Scientist: Which surface of the target does this antibody Fv cover? The target is a transcriptional regulator from Bacillales, possibly just one domain of it.

Target sequence: MIGKNICKIRKKKGLTITELANRAGIAKSYVSNIERDVNKNPSINVIEKIASVLEVDLKTLIDPESANETKLPQLDAEWIDLVNELKESGIKKEEIKEFKTLLEFIKWQNKQ

Starting Fv: VH: QITLKESGPTLVKPTQTLTLTCTFSGFPLNKDYISVSWIRQPPGKALEWLASIDSDDDKYYNPSLKSRLTVTKDTSKNQVVLTMTNMDPVDTATYYCARSEGTITGYWGQGTLVTVSS VL: DIQMTQSPSSLSTSVGDRVTITCRASQDIDNVLAWYQQKPGKAPKLLIYDASKLQSGVASRFSGSGSGTDFTFTISSLQPEDVATYFCQQSFINPKTFGQGTKLEIK

This is the structural model for those sequences.
């Protein structure tokens, strides 16, 4: 859930809810609602404000699995071609997680 | 059973300091998403938020009144206290304390009318 | 500060009628908008939170909608006990601010 991701990253950065709220320019009570999953669907504008304060990409807050993959958009067309070729020639189990993460990011990006 | 009740003077002279106590029960003030607020309403007019305090002892004040307001708590007594200095007849209002969970203010005291006159 | 502007300031209508009250915020408040009912001599009662969510124990004839800056409160079929003043409130940015109220009466 996005609220749990926000809370985890905020604590890792050593920020209180108060500090996050002040820097984001929104009420502490509202940030608390998001972190506790009372507000499960905050607007994209609010998520972007929070991501900016936490100095993380929006995707890191939406999909915690993508938090381990920095600069996924920097993967070039050769990487994508390789994934397609591996699908036709048989994919090894240990490589599936890397390809799934890349595919989910590309799918999210293409829904723009 | 969550309840809140305001207590304090009902008549104050101009320039005096008002002290109101909110005594609450049915919840501890021990979660950062739980807060107690003071809100006032002049007769026939809109509600005006004055101050809030939470379990982290974070305090928030209406900027237009901040120099006159102090909010404190005593969690062992389940009390929140509002102090407002330099009272004026325009401060005549019903004063409420209320409990919020995050942005949701679902429980209000009955209110106490404070009249400021010479 | 975020100014909350309600309209109309007063409304007189008949039992059974549909009532609509609007609230406009001076800037984007997402959906962080509450509606309260207040009867004379009583504290406000929360009806709607997060623009559209019905508070527990509140009759289903009350509803709310909107996001951003424009919000609507509706009573689908006015009842005699609904005579009151109705307020909106934003809690997105401090200071929390209230609308001036809409006084609802029955003809």
């Amino acid at each position: 859930m996005i609220g749990k991701n926000i809370c985890k990253i905020r604590k890792k950065k050593g920020l209180t809810i108060t500090e996050l709220a002040n820097r984001a320019g929104i009420a502490k009570s509202y940030v608390s609602n998001i972190e506790r999953d009372v507000n499960k669907n905050p607007s994209i504008n609010v998520i972007e404000k929070i991501a900016s304060v936490l100095e993380v990409d929006l995707k890191t807050l939406i999909d915690p699995e993508s938090a381990n993959e920095t600069k996924l958009p920097q993967l070039d067309a050769e990487w994508i071609d390789l994934v397609n070729e591996l699908k036709e020639s048989g994919i090894k189990k240990e490589e599936i997680k890397e390809f799934k993460t890349l595919l989910e990011f590309i799918k999210w990006q293409n829904k723009q | 059973q969550i309840t809140l009740k305001e207590s304090g003077p009902t008549l104050v002279k101009p320039t005096q300091t008002l002290t109101l106590t909110c005594t609450f029960s049915g919840f501890p003030l021990n979660k950062d998403y739980i807060s107690v607020s003071w809100i006032r309403q002049p007769p026939g007019k809109a509600l005006e938020w004055l101050a809030s305090i939470d379990s982290d002892d974070d305090k928030y004040y209406n900027p237009s009144l901040k120099s006159r307001l102090t909010v404190t708590k005593d969690t062992s007594k389940n009390q929140v206290v509002l102090t407002m200095t330099n009272m004026d007849p325009v401060d005549t209002a019903t004063y409420y304390c209320a409990r919020s969970e995050g942005t949701i203010t679902g429980y209000w005291g009955q209110g106490t009318l404070v009249t400021v006159s010479s | 500060d975020i100014q909350m502007t309600q309209s109309p300031s007063s409304l007189s209508t008949s039992v059974g009628d549909r009532v609509t009250i609007t609230c406009r915020a001076s800037q984007d408040i997402d959906n962080v908008l509450a509606w309260y009912q207040q009867k004379p001599g009583k504290a406000p009662k929360l009806l709607i939170y997060d623009a559209s969510k019905l508070q527990s124990g509140v009759a289903s004839r009350f509803s709310g909608s909107g996001s951003g800056t424009d919000f609507t409160f509706t009573i689908s079929s006015l009842q005699p006990e609904d005579v009151a003043t109705y307020f909106c409130q934003q809690s997105f940015i401090n200071p929390k601010t209230f609308g001036q109220g809409t006084k609802l009466e029955i003809k």

Colleague: It covers a patch of helices and loops, including the target stretch from G25 to R36. All structures and outcomes here are computed predictions, not laboratory measurements. Binder residues carry HC for heavy chain or LC for light chain, numbered sequentially along each.

At the start, HC D54, D56 and D58 in CDR-H2 form salt bridges with target K28, and HC Y60 lies against that lysine. HC Y33 and E101 meet target R36, while HC T103 and LC D30, V32 and F92 surround target Y30. Each mutant is made from, and compared with, the best design so far, called the reference.

Scientist: What happens with D to W at HC position 56?

Colleague: Predicted binding is reduced. The aspartate pairs with target K28, whereas the tryptophan mutant cannot be placed reliably. Trading a charge partner for a bulky ring is a plausible cause.

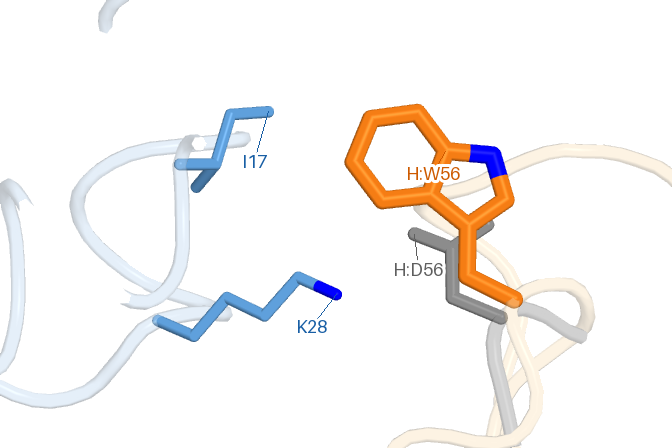
D to W at HC position 56 near target I17 and K28, with the old side chain gray, the new one orange and target residues blue. These views use one predicted model apiece and draw its polar contacts as dashes; the discussion ignores those that don't recur across predictions.

Scientist: And G to E at HC position 102, in CDR-H3?

Colleague: Predicted binding is unchanged. Glycine only grazes target S29, N33 and R36. Glutamate hydrogen-bonds to target S32, rests against N33 and forms a salt bridge with R36, but the cost of desolvating and ordering it may cancel those gains.

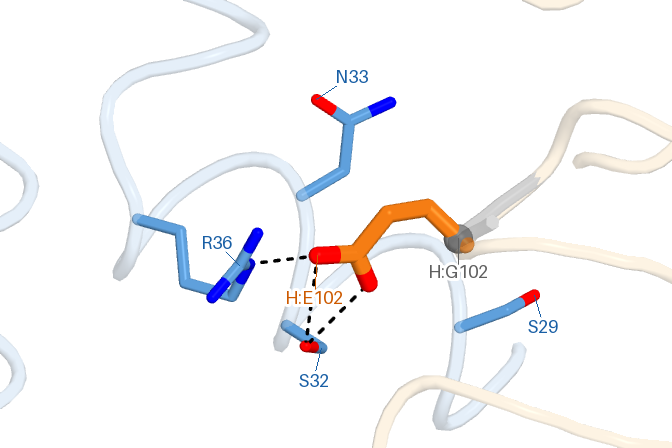
G to E at HC position 102, with target S29, S32, N33 and R36.

Scientist: How about D to E at HC position 56?

Colleague: The swap leaves predicted binding about level. The salt bridge to target K28 survives, suggesting that a longer side chain is acceptable if it stays acidic.

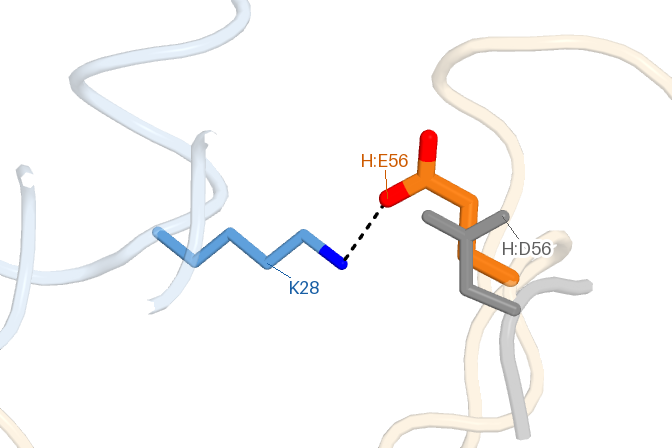
D to E at HC position 56, beside target K28.

Scientist: What does G to A at HC position 102 do?

Colleague: It makes no real difference to predicted binding. Like glycine, alanine merely skims target S29, N33 and R36.

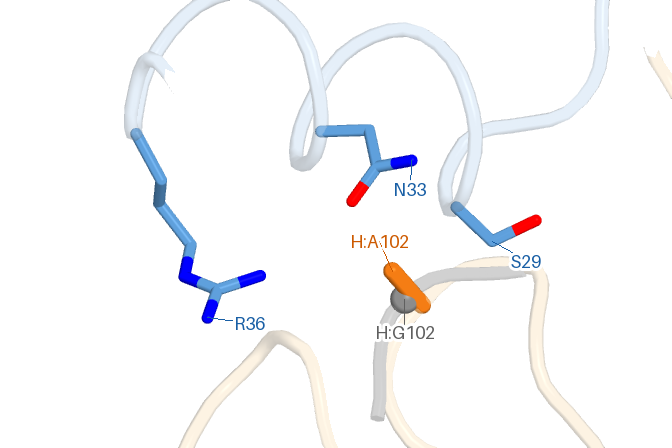
G to A at HC position 102, with target S29, N33 and R36.

Scientist: And N to I at LC position 31, in CDR-L1?

Colleague: Predicted binding is unchanged. Isoleucine settles against target N39, which asparagine hardly reaches, and LC D30 gains packing with target Y30. That extra contact apparently adds little.

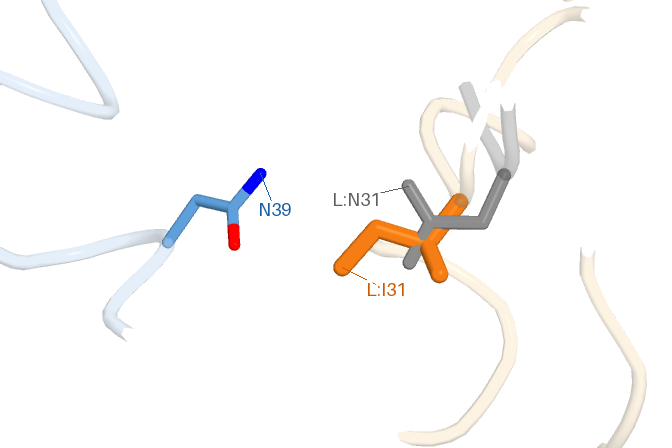
N to I at LC position 31, beside target N39.

Scientist: What about F to I at LC position 92, in CDR-L3?

Colleague: Predicted binding holds steady. Isoleucine gives up the ring's contacts with target I26 and V46, but still meets Y30 and keeps the backbone hydrogen bond to A27. The retained interactions may be the ones that matter.

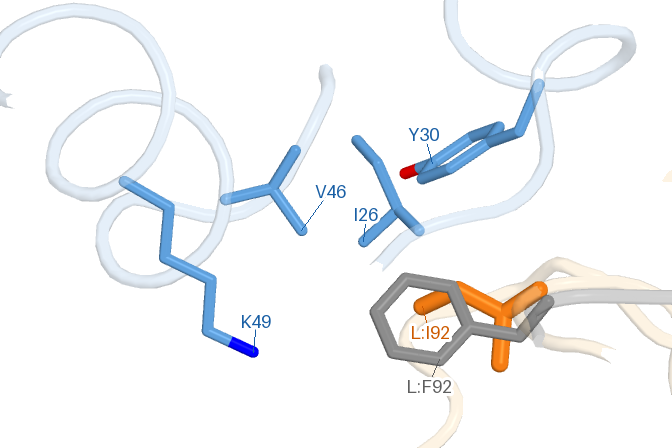
F to I at LC position 92, with target I26, Y30, V46 and K49.

Scientist: And next door, I to A at LC position 93?

Colleague: Predicted binding is greatly improved, and this mutant becomes the reference. Isoleucine brushes target G25 and A27; alanine brushes those and I26. LC D30 gains packing with target Y30, but that also happens with LC I31, without benefit. The contacts don't explain so large a gain, though a smaller side chain may ease crowding against the target loop.

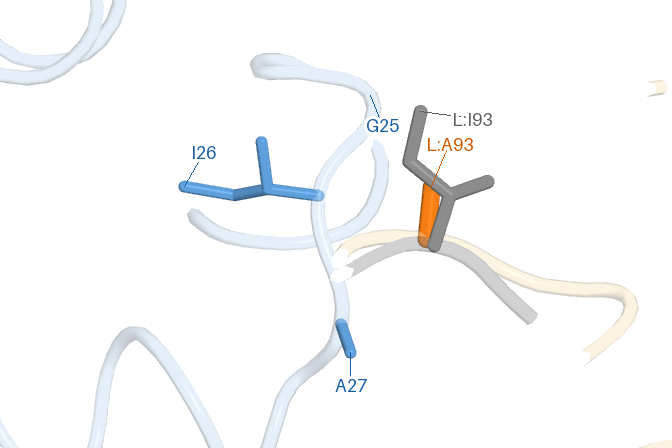
I to A at LC position 93, with target G25, I26 and A27.

Scientist: How does D to S at HC position 58 fare?

Colleague: It is predicted to impair binding severely. Serine keeps the hydrogen bond to target T18 but loses the salt bridge to K28. A new hydrogen bond from HC Y60 to target T18 doesn't compensate, so the charge looks important.

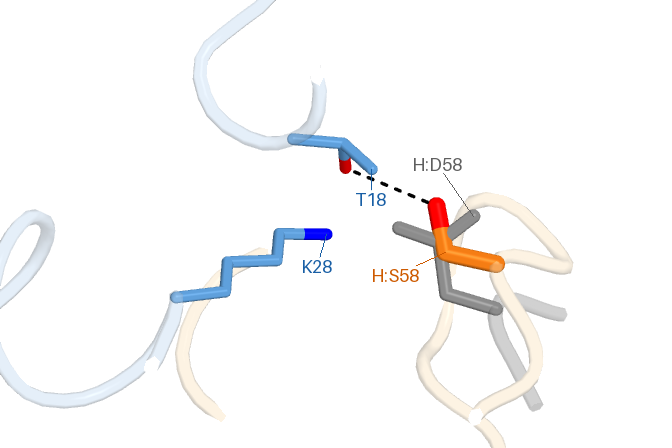
D to S at HC position 58, with target T18 and K28.

Scientist: What of D to N at HC position 56?

Colleague: Predicted binding is sharply reduced. The salt bridge to target K28 fades to a glancing contact, although HC Y60 gains packing with that lysine. Asparagine is about aspartate's size but neutral, so, with glutamate tolerated, charge is the likely requirement.

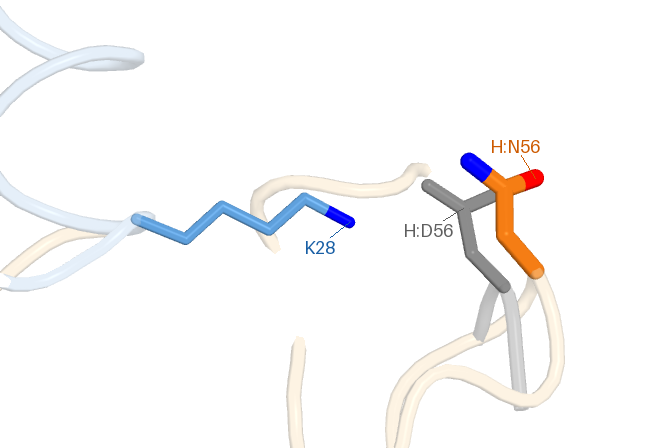
D to N at HC position 56, beside target K28.

Scientist: And Y to F at HC position 60?

Colleague: This swap is predicted to improve binding and is carried forward. In the outgoing reference, tyrosine only grazes target T18, N22 and K28. Phenylalanine lies against the lysine, and HC Y33 gains contact with target S32. Without its hydroxyl, the ring may fit better along the lysine's hydrocarbon stem.

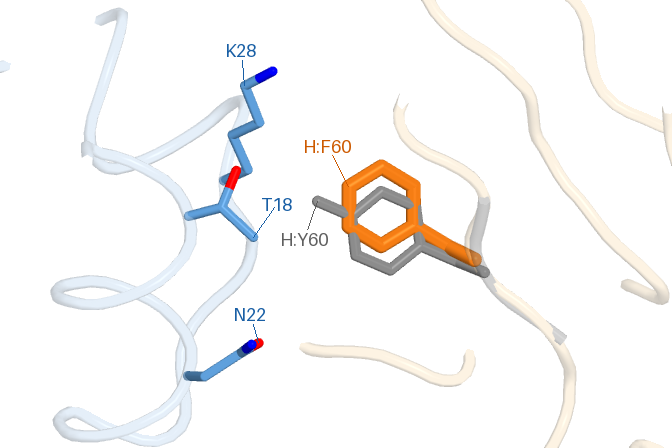
Y to F at HC position 60, with target T18, N22 and K28.

Scientist: What happens with D to H at HC position 58?

Colleague: Predicted binding is greatly reduced. Histidine hydrogen-bonds to target T18 and rests on it, but the salt bridges to target K28 from both this position and HC D56 disappear. HC Y33 also loses target S32, and LC D28 loses its hydrogen bond to target N45. A new backbone hydrogen bond between HC D32 and target K28 seems a poor substitute for the missing charge.

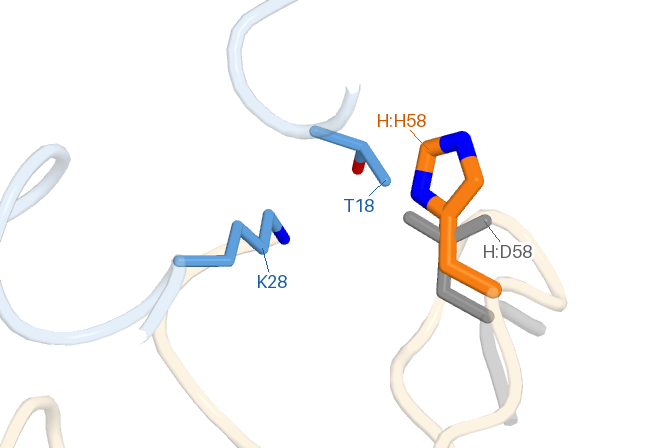
D to H at HC position 58, with target T18 and K28.

Scientist: How about V to A at LC position 32?

Colleague: That is predicted to impair binding. Both residues contact target Y30, and LC D30 even gains contact with target V46. Alanine presumably covers less of the tyrosine ring than valine does.

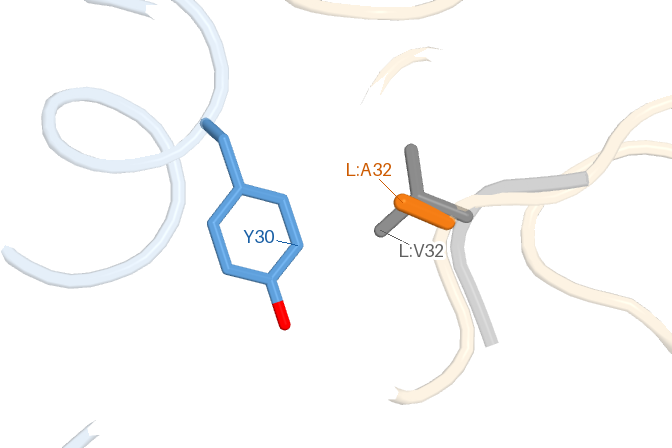
V to A at LC position 32, beside target Y30.

Scientist: And F to Q at HC position 60?

Colleague: Predicted binding is reduced by a wide margin. Glutamine loses the packing against target K28 and scarcely reaches T18, while HC Y33 loses its contact with target S32. A flexible polar chain probably cannot replace the flat, nonpolar ring.

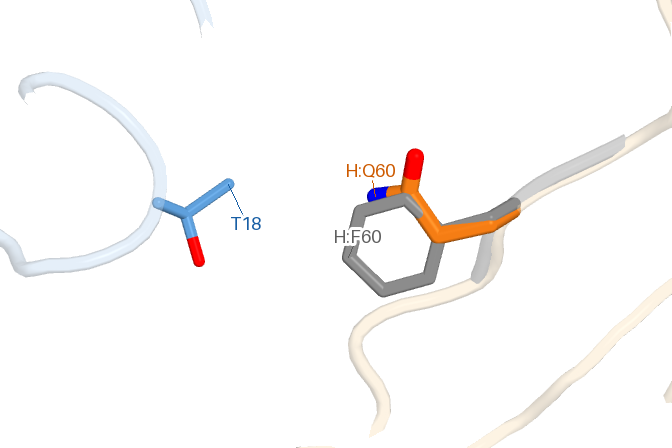
F to Q at HC position 60 near target T18, with the old binder laid onto the new pose.

Scientist: What does K to F at LC position 96 do?

Colleague: Predicted binding is improved, making this mutant the reference. Lysine makes only faint contact with target A27, whereas phenylalanine sits against it. A nonpolar ring suits alanine's methyl group, and removing a positive charge near target K28 may also help.

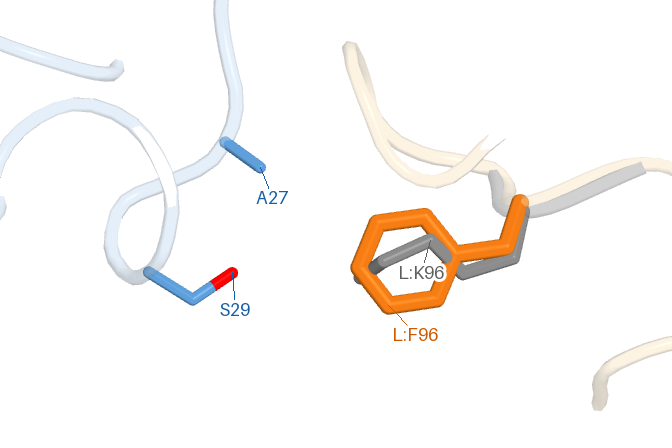
K to F at LC position 96, with target A27 and S29.

Scientist: And N to R at LC position 94?

Colleague: Here predicted binding is reduced. Asparagine skims target A27, and arginine skims both A27 and K28. Repulsion from that lysine is a reasonable guess.

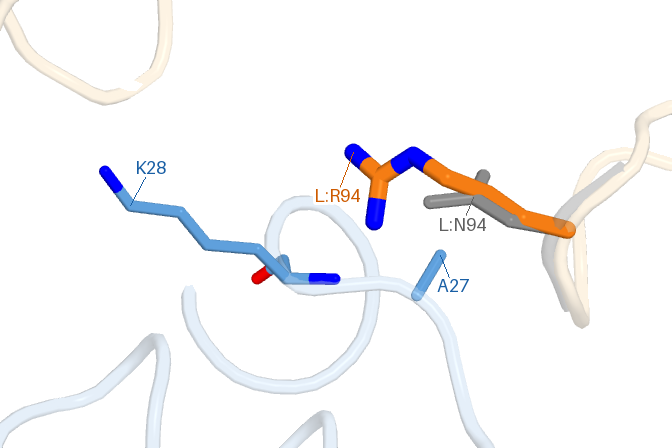
N to R at LC position 94, with target A27 and K28.

Scientist: What about D to K at LC position 30?

Colleague: The swap is predicted to impair binding heavily. Aspartate hydrogen-bonds to target Y30 and the backbone of S43, nestling against both. The lysine mutant's geometry is too uncertain to read, but a long, positive side chain could not accept hydrogen bonds as aspartate does, which may explain the loss.

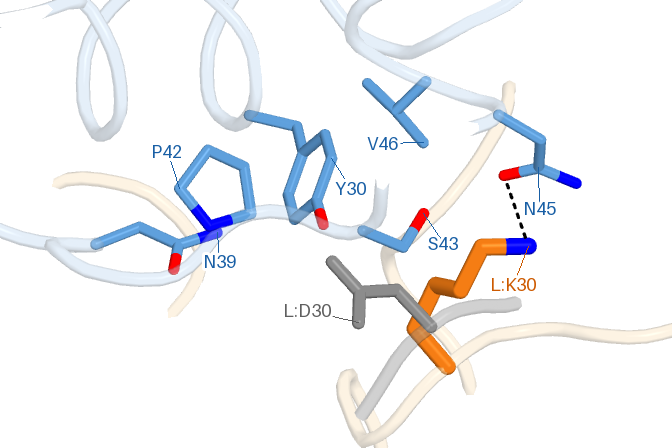
D to K at LC position 30, with target Y30, S43 and their neighbours.

Scientist: And N to Q at LC position 94?

Colleague: Predicted binding is essentially unchanged. Asparagine's light touch on target A27 gives way to no lasting contact, and HC Y33 loses target S32. Tolerance of a neutral amide fits the idea that arginine's charge or bulk is the trouble.

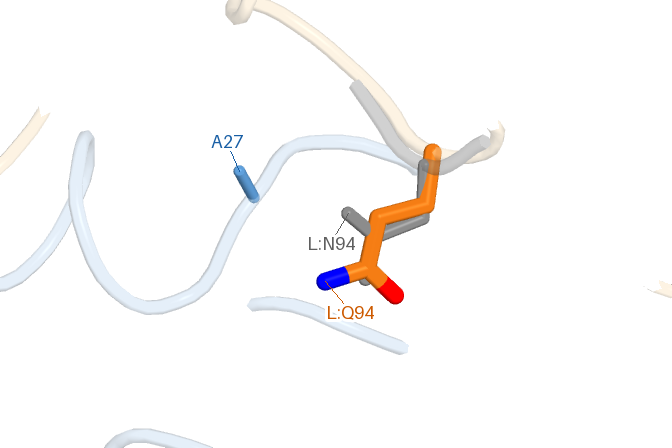
N to Q at LC position 94, beside target A27.

Scientist: Which design comes out best overall?

Colleague: The one combining I to A at LC position 93, Y to F at HC position 60 and K to F at LC position 96. Its predicted binding is greatly improved over the start, and its interface is modelled with confidence.

Final Fv: VH: QITLKESGPTLVKPTQTLTLTCTFSGFPLNKDYISVSWIRQPPGKALEWLASIDSDDDKFYNPSLKSRLTVTKDTSKNQVVLTMTNMDPVDTATYYCARSEGTITGYWGQGTLVTVSS VL: DIQMTQSPSSLSTSVGDRVTITCRASQDIDNVLAWYQQKPGKAPKLLIYDASKLQSGVASRFSGSGSGTDFTFTISSLQPEDVATYFCQQSFANPFTFGQGTKLEIK

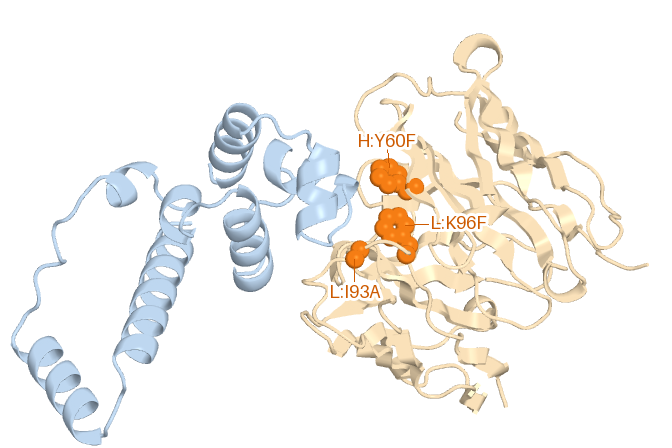
The whole final complex, with the target pale blue, the binder pale orange and side chains that differ from the start as orange spheres.

Scientist: So what does this target want from a binder?

Colleague: Around target K28, the predictions favor acids and a nonpolar ring: aspartate or glutamate at HC 56, aspartate at HC 58 and phenylalanine at HC 60. Beside target A27, they favor a small residue at LC 93 and phenylalanine at LC 96. Around target Y30, they favor aspartate at LC 30, valine over alanine at LC 32, and either phenylalanine or isoleucine at LC 92. HC Y33, D54 and T103 and LC D28 also make contacts, though no swap tests them.

Added contacts at HC 102 or LC 31 bring no predicted gain. The predictions argue against removing the acids at HC 56 and 58, replacing the HC 60 ring with a flexible polar chain, and placing positive side chains at LC 30 or 94.